# Nanobody variants against FliS

The target was the bacterial flagellar secretion chaperone FliS.

Target sequence: MNAYMNQYQTNQILTASPEQILIMLYDGAIRFCRQAIAASDNGNITMKLERISKTFAIITEFSNSLNHEIGGDIAGDLDGLYHFMLRELNHARKDTTGEHLRNVEKLLVDLRLTWGEAVEINKREQGMTALQQPDAEQSVQMPVKRLSAAG

Starting nanobody, numbered sequentially along the chain: EVQLLESGGGEVQPGGSLRLSCAASGFDLEDFVMSWYRQAPGKQREWVSTIGPGGTTVYAESVKGRFTISRDNAKNTLYLQMSSLRAEDTAVYYCAALDENNVLSLSTGRPEMDYWGQGTLVTVKP

The two are predicted to dock like this:
Amino acid sequence: MNAYMNQYQTNQILTASPEQILIMLYDGAIRFCRQAIAASDNGNITMKLERISKTFAIITEFSNSLNHEIGGDIAGDLDGLYHFMLRELNHARKDTTGEHLRNVEKLLVDLRLTWGEAVEINKREQGMTALQQPDAEQSVQMPVKRLSAAG
Amino acid sequence: EVQLLESGGGEVQPGGSLRLSCAASGFDLEDFVMSWYRQAPGKQREWVSTIGPGGTTVYAESVKGRFTISRDNAKNTLYLQMSSLRAEDTAVYYCAALDENNVLSLSTGRPEMDYWGQGTLVTVKP
């Protein structure tokens, strides 16, 4: 076996920015949460539990990917919101009203909108920086003033 | 049954433009991660562009500023508008979809696409 063969398998790498990937994951979590709500409303317990688990997995990834050194107190606040949502999803497994699921959906939508604005602001700044330093990477971080105003 | 059907390939002069289409059936394209890939003769398949369920678009550096990914949800069709084409863009272009249930795989940076189209050939004359 030629030791160089594995180099030809790298072409499927998605080179999107971490922030753009985060936005796409938020959209996925919102969709799964809405599907769990619909399943709950229709009495489809198997689908509800499956969609809760999918939502739970994405929010767990959000918590695990936080950079507390860069994010400081804001990263801690976000982690608190993620853990609140994980607890709400656990309550929703037994809940017949859908109230806990709707709490999670509302927070996901609010956070997604805030990240959407942060990504647009960062694109403008990164565009200027990319003309000077095109290989710079960006951390996933909520803008401080937007999160504080929501708080 | 999921199907992805590409069209719009052809020959073009350097600097020219083409618009590729990918008609999707069996799922709502709006809710999936949709991508374009390409494979030049003798090369490995490479990522070109992705549009996420919420409309977020991302591009490989080699095509940024020249290609635009978009979709028409009413027609359930994905597009790739290609401009300023060069010989290096000659390839078979593939439409690919990542199943909504597998969206977390985006966090790995190497998602395995669940569905692929047949491909459409783009030839940019030397």

All structures and binding outcomes described here were computed, and none was measured.

## Trial 1: Asn101 to Asp and Val103 to Leu

Mutating Asn101 to Asp and Val103 to Leu in CDR3 gave a better predicted binder than the starting design, and it became the template for further mutations. Asn101 had hydrogen-bonded to FliS Arg51, whereas Asp101 formed a salt bridge with FliS Lys54, despite lying near the target's negatively charged Glu50. The longer Leu103 kept valine's contact with FliS Phe32 and also reached Gly28. Either charge pairing or fuller packing could have accounted for the gain.

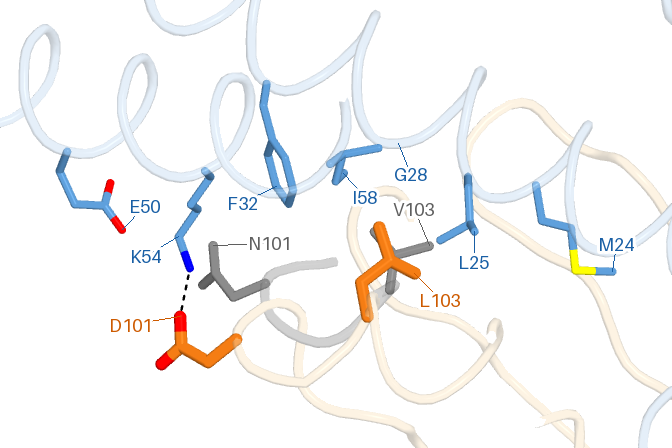
Val103 to Leu and Asn101 to Asp, with old side chains in gray, new ones in orange and FliS residues, including Phe32, Glu50 and Lys54, in blue. Here and below, any dashes link polar atoms that lie close in one sampled model; a bond that most other predictions lack is treated as absent in the text.

## Trial 2: Glu100 to Gln and Asp101 to Glu

With Glu100 to Gln and Asp101 to Glu in CDR3, predicted binding was weaker. The neutral Gln100 stayed against FliS Phe32 but traded a salt bridge with Arg51 for a hydrogen bond to Arg31. Glu101 paired with the target's Arg51 and Lys54. The nanobody also shifted, drawing its Thr56 and Val58 away from FliS Met24, a loss that may have outweighed the new polar contacts.

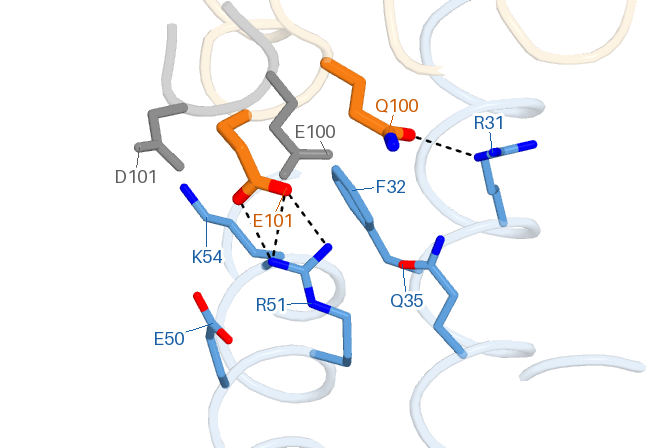
Glu100 to Gln and Asp101 to Glu beside FliS Arg31, Phe32, Arg51 and Lys54.

## Trial 3: Leu104 to Tyr and Arg110 to Tyr

The CDR3 variant carrying Leu104 to Tyr and Arg110 to Tyr ranked lower than the template. Leu104 had nestled against Ala57, Ile58 and Glu61 on a FliS helix. The binder moved, and Tyr104 only grazed the target's Leu25 and Glu61, suggesting a poor fit for the larger, more polar ring. Tyr110 rested on FliS Ile13, whereas the arginine had merely brushed FliS Tyr8.

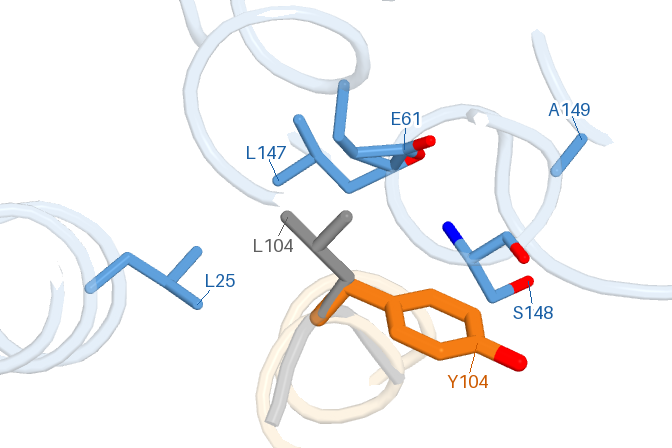
Leu104 to Tyr near FliS Leu25 and Glu61, with the old binder superimposed on the new pose.

## Trial 4: Gly52 to Tyr and Ser107 to Arg

Computed binding went down with Gly52 to Tyr in CDR2 and Ser107 to Arg in CDR3. Both sites gained contacts: Tyr52 lay against FliS Met24, which glycine had scarcely reached, and Arg107 added a salt bridge to serine's contact with FliS Glu61 while also meeting Leu25. However, the nanobody repositioned, and its Glu30 and Asp31 lost their salt bridges to FliS Arg31. The added bulk may have been accommodated at the expense of CDR1.

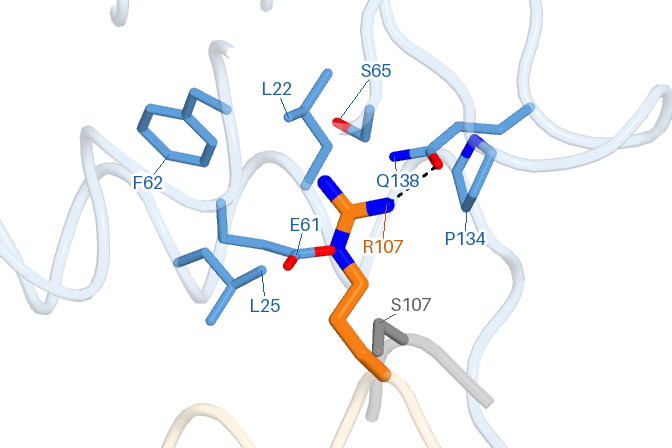
Ser107 to Arg among FliS Leu22, Leu25, Glu61 and Phe62.

## Trial 5: Thr57 to Tyr and Leu103 to Thr

Combining Thr57 to Tyr in CDR2 with Leu103 to Thr in CDR3 left the ranking about the same, and the template was kept. Position 57 remained peripheral, skimming FliS Gln20 with either side chain. In a shifted pose, the smaller Thr103 gave up leucine's close fit against FliS Gly28 and Phe32. The contacts did not explain why this loss was tolerated.

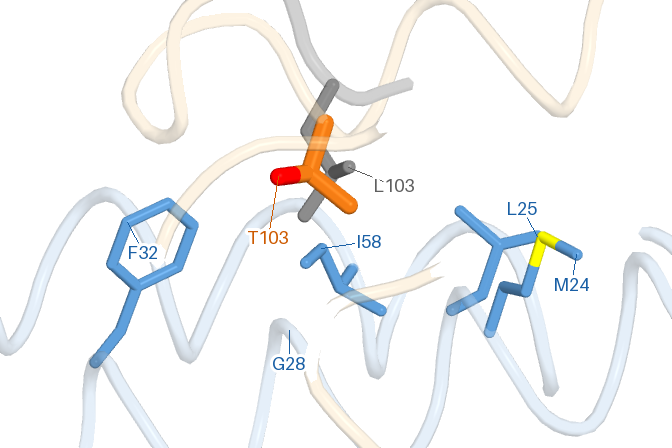
Leu103 to Thr facing FliS Met24, Leu25, Gly28 and Phe32.

## Trial 6: Glu100 to Phe and Gly109 to Leu

Glu100 to Phe and Gly109 to Leu, both in CDR3, produced a poorer predicted binder. Phe100 lay against FliS Arg31 and Phe32 but could not keep glutamate's salt bridge to Arg51. Gly109 had lightly touched FliS Gln12, and Leu109 found no stable partner. The binder's Thr56 also lost its hydrogen bond to FliS Arg112. The missing charge or reduced loop flexibility could have been responsible.

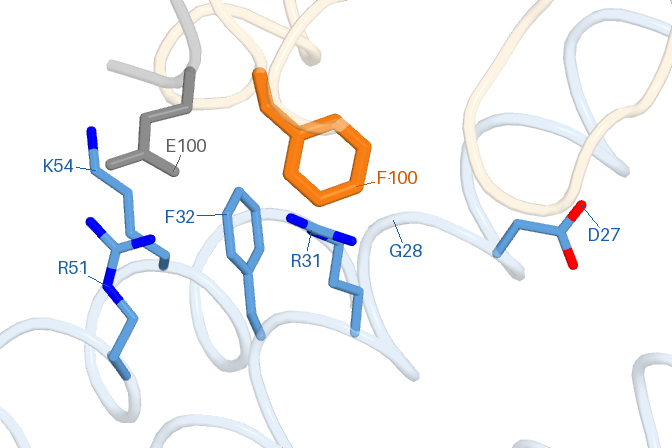
Glu100 to Phe with FliS Arg31, Phe32, Arg51 and Lys54.

## Trial 7: Leu104 to Phe and Arg110 to Tyr

When Leu104 to Phe accompanied Arg110 to Tyr in CDR3, predicted binding was weaker. Phe104 retained leucine's contacts with FliS Ala57, Ile58 and Glu61, and Tyr110 replaced a glancing contact with FliS Tyr8 by packing against Gln9 and Ile13. These contacts offered no clear cause for the decline. Tyr110 was shared with trial 3, but each time it came with an aromatic residue at 104, so their effects could not be separated.

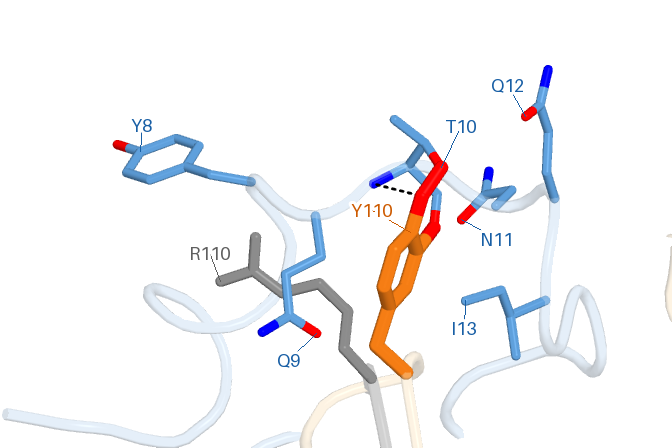
Arg110 to Tyr alongside the FliS segment from Tyr8 to Ile13.

## Trial 8: Glu30 to Asp and Gly52 to Ala

Glu30 to Asp in CDR1 and Gly52 to Ala in CDR2 made little difference to computed binding and were not retained. The shorter Asp30 lost the salt bridge to FliS Arg31, and Ala52 lost glycine's faint contact with FliS Met24. As the nanobody shifted, its Glu100 paired with that arginine and its Pro53 settled against it, possibly compensating.

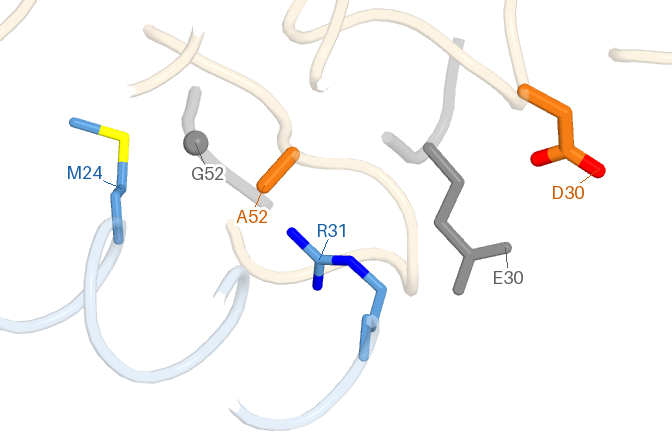
Glu30 to Asp and Gly52 to Ala with FliS Met24 and Arg31.

## Trial 9: Thr56 to Ser

The single CDR2 mutation Thr56 to Ser ranked about level with the template, which stayed in place. Threonine had touched FliS Ile23 and Met24 and hydrogen-bonded to Asp27 and Arg112. Serine, which has the hydroxyl but lacks the methyl group, kept only the bond to Asp27. The methyl group therefore appeared dispensable.

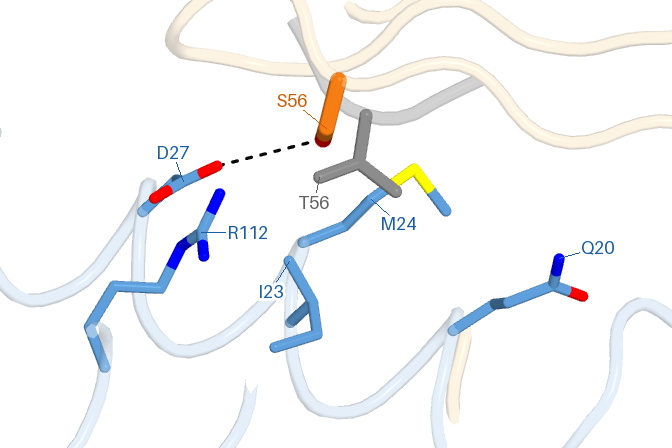
Thr56 to Ser near FliS Ile23, Met24, Asp27 and Arg112.

## Trial 10: Gly54 to Leu

Computed binding went up with Gly54 to Leu in CDR2, and this variant became the template. Glycine had hardly reached FliS Asp27, whereas leucine spread across Asp27, Ile30 and Arg31 on neighboring helical turns. As the only mutation, it accounted for the gain, probably by covering more of the helix with a nonpolar side chain. Elsewhere, the binder's Glu100 gained a salt bridge to FliS Arg31, while its Thr56 lost packing.

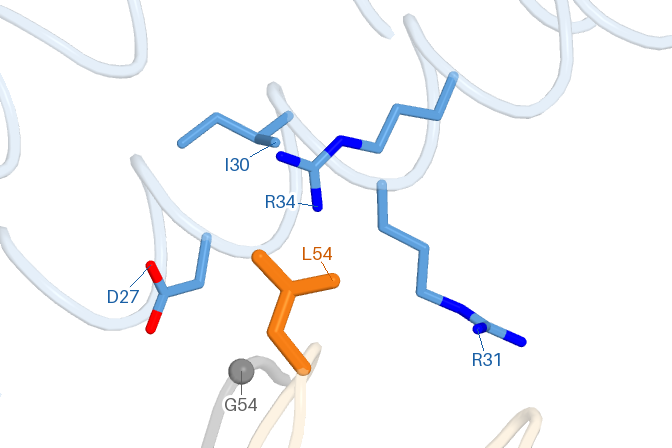
Gly54 to Leu against FliS Asp27, Ile30, Arg31 and Arg34.

## Trial 11: Pro53 to Tyr

After Pro53 to Tyr in CDR2, predicted binding was essentially unchanged, and the template kept its proline. Pro53 had rested on FliS Asp27 and Gly28, while tyrosine lay on Gly28 and Arg31. The binder's adjacent Leu54 lost its own contact with that arginine, so the ring seemed to redistribute packing without adding much.

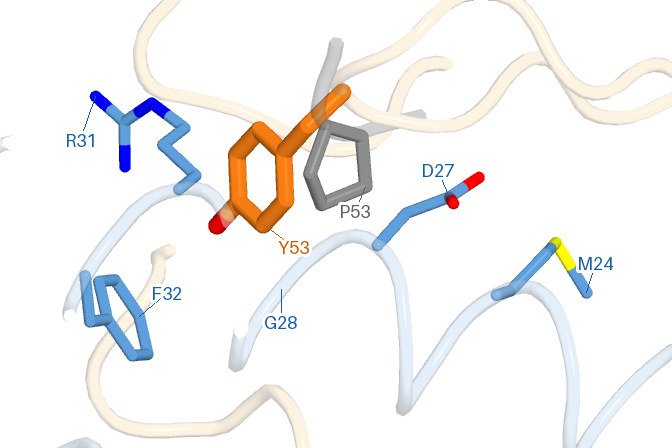
Pro53 to Tyr beside FliS Asp27, Gly28 and Arg31.

## Trial 12: Asp31 to Phe and Leu106 to Met

The variant with Asp31 to Phe in CDR1 and Leu106 to Met in CDR3 ranked higher and took over as the template. The binder's Phe31 replaced a salt bridge to FliS Arg31 with packing against the same residue, whose flat, charged group can suit an aromatic ring. The flexible Met106 kept leucine's contact with FliS Met24 and added Leu14. The binder's Glu100 also gained a hydrogen bond to FliS Gln35. Either mutation, or both, could have supplied the improvement.

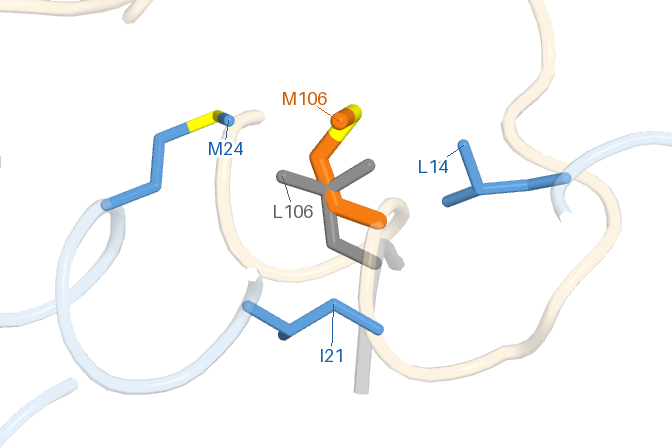
Leu106 to Met among FliS Leu14, Ile21 and Met24.

## Trial 13: Leu54 to Ile and Ser107 to Asn

Leu54 to Ile in CDR2, together with Ser107 to Asn in CDR3, gave a poorer predicted binder. Ile54 touched FliS Asp27 and Arg31 but lacked leucine's contact with Ile30. Asn107 met FliS Leu25 and hydrogen-bonded to Glu61, which serine had only brushed in this template, while the binder's Leu104 lost contact with Leu25. Branching closer to the backbone at 54 or disturbed packing near 104 may have been the cause.

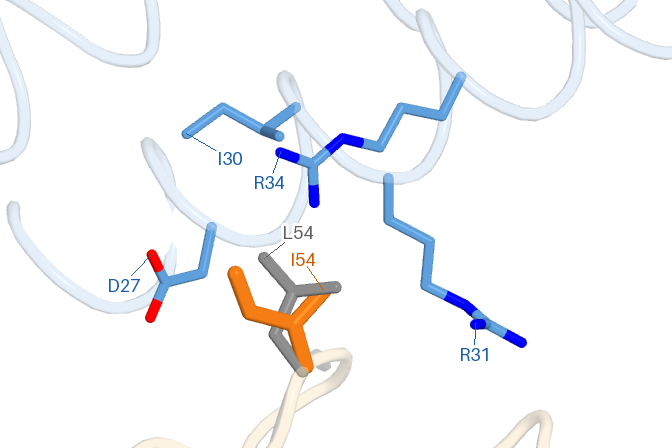
Leu54 to Ile facing FliS Asp27, Ile30, Arg31 and Arg34.

## Trial 14: Pro53 to Tyr and Asp101 to Asn

Pairing Pro53 to Tyr in CDR2 with Asp101 to Asn in CDR3 sent computed binding down. Tyr53 again exchanged contact with FliS Asp27 for Arg31. Asn101 hydrogen-bonded to FliS Lys54 but lost aspartate's packing there and its salt bridge to Arg51. The binder's Glu100 gained a salt bridge to that arginine while losing its bond to FliS Gln35. Because Tyr53 alone had been tolerated in an earlier template, the cost may have come from Asn101 or from the combination of residues.

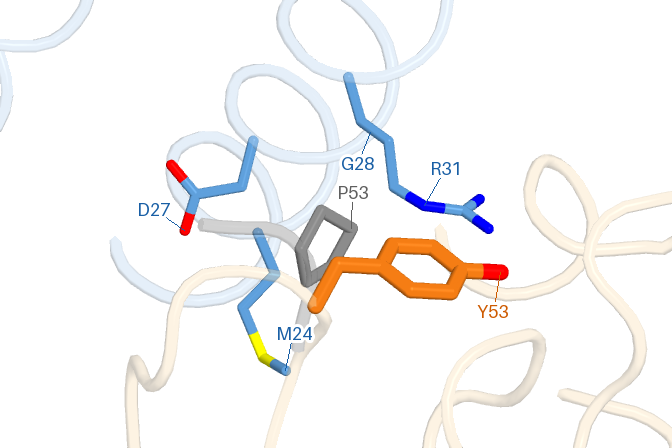
Pro53 to Tyr with FliS Met24, Asp27, Gly28 and Arg31.

## Trial 15: Asp101 to Asn and Met106 to Leu

The CDR3 reversions Asp101 to Asn and Met106 to Leu ranked about the same as the template and were not adopted. Asn101 replaced the salt bridge to FliS Arg51 with a hydrogen bond, kept the Lys54 contacts and removed a like charge from beside Glu50. Leu106 reached FliS Leu14 and Met24, as methionine had. Neither Asp101 nor Met106 appeared essential, which pointed indirectly to the binder's Phe31 as a contributor in trial 12.

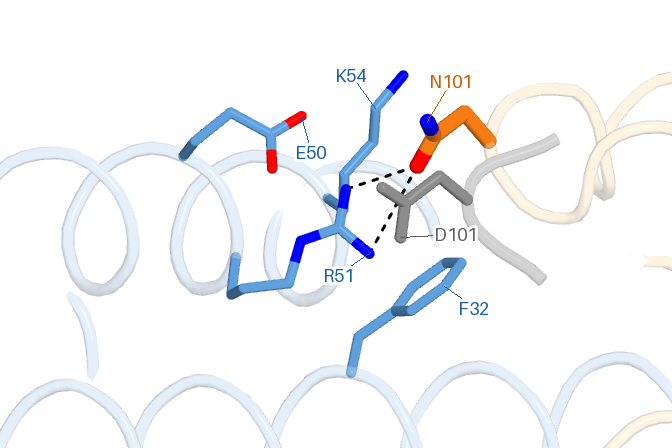
Asp101 to Asn near FliS Glu50, Arg51 and Lys54.

## Trial 16: Thr56 to Glu

Predicted binding held roughly steady with Thr56 to Glu in CDR2, leaving the template unchanged. Threonine's hydrogen bonds to FliS Asp27 and Arg112 gave way to a salt bridge with the arginine and a close approach to the negatively charged aspartate. Attraction and repulsion may have roughly canceled.

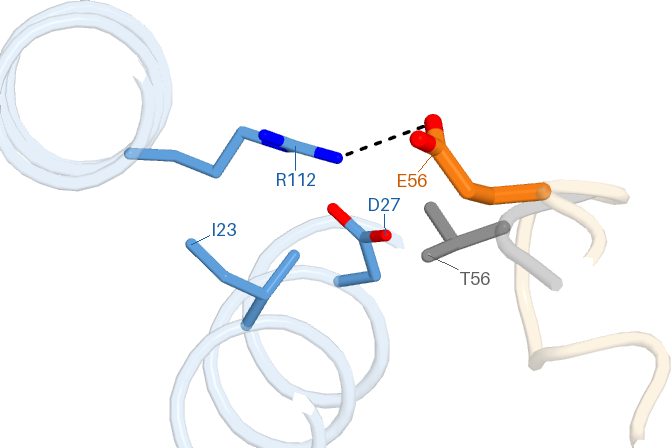
Thr56 to Glu beside FliS Ile23, Asp27 and Arg112.

## Trial 17: Leu104 to Ala and Gly109 to Thr

With Leu104 to Ala and Gly109 to Thr in CDR3, the design ranked far lower. In the template, Leu104 fitted against FliS Leu25, Ala57, Ile58 and Glu61, and the Gly109 backbone hydrogen-bonded to that of FliS Leu14. The variant could not be placed reliably on the target, so its contacts were unknown. Alanine may have removed a hydrophobic anchor, threonine may have distorted the loop, or both.

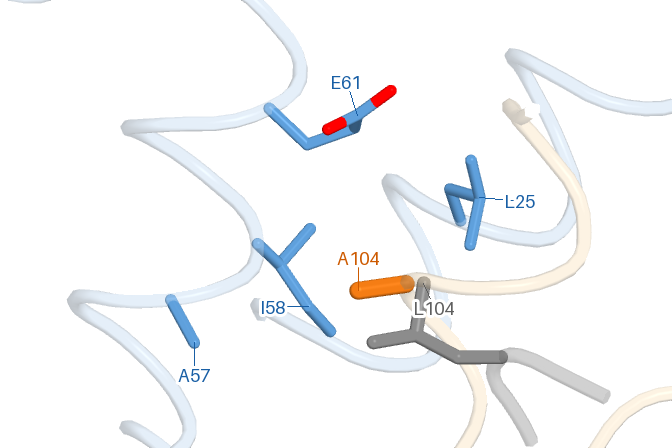
Leu104 to Ala with FliS Leu25, Ala57, Ile58 and Glu61.

## The final template

The best design overall came from trial 12 and ranked far higher than the start, with a confidently predicted interface. It carried Asp31 to Phe, Gly54 to Leu, Asn101 to Asp, Val103 to Leu and Leu106 to Met.

Final sequence: EVQLLESGGGEVQPGGSLRLSCAASGFDLEFFVMSWYRQAPGKQREWVSTIGPLGTTVYAESVKGRFTISRDNAKNTLYLQMSSLRAEDTAVYYCAALDEDNLLSMSTGRPEMDYWGQGTLVTVKP

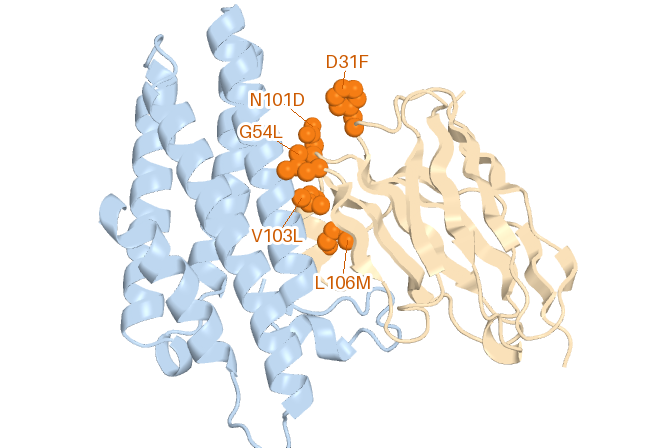
The whole final complex, with FliS in pale blue, the nanobody in pale orange and side chains that differ from the start as orange spheres.

## What the predictions favored against FliS

The predictions favored aliphatic or flexible nonpolar side chains against the FliS helices. Leucine at binder position 54, lying on FliS Asp27 and Ile30, was the only improvement traced to a single mutation. In CDR3, Leu103 covered FliS Met24 and Leu25, although a variant with Thr103 was tolerated. Leu104 lay between FliS Leu25 and the helix bearing Ile58, and either methionine or leucine at 106 reached FliS Leu14 and Met24. The binder's Trp47, Pro111 and Gly109 backbone held the target loop around Leu14.

Near the target's basic Arg31, Arg51 and Lys54, the favored combination was an aromatic Phe31 with acidic Glu100 and Asp101, though asparagine could serve at 101 in one context. Position 56 accepted threonine, serine or glutamate.

The predictions disfavored variants with alanine or an aromatic ring at 104, a replacement for Gly109, an uncharged residue at 100, tyrosine at 110 or 52, isoleucine at 54, or a larger residue at 107. Each of these cautions came from paired mutations, so none established an individual cause. Extra salt bridges did not reliably strengthen predicted binding, particularly when the nanobody shifted and gave up contacts elsewhere.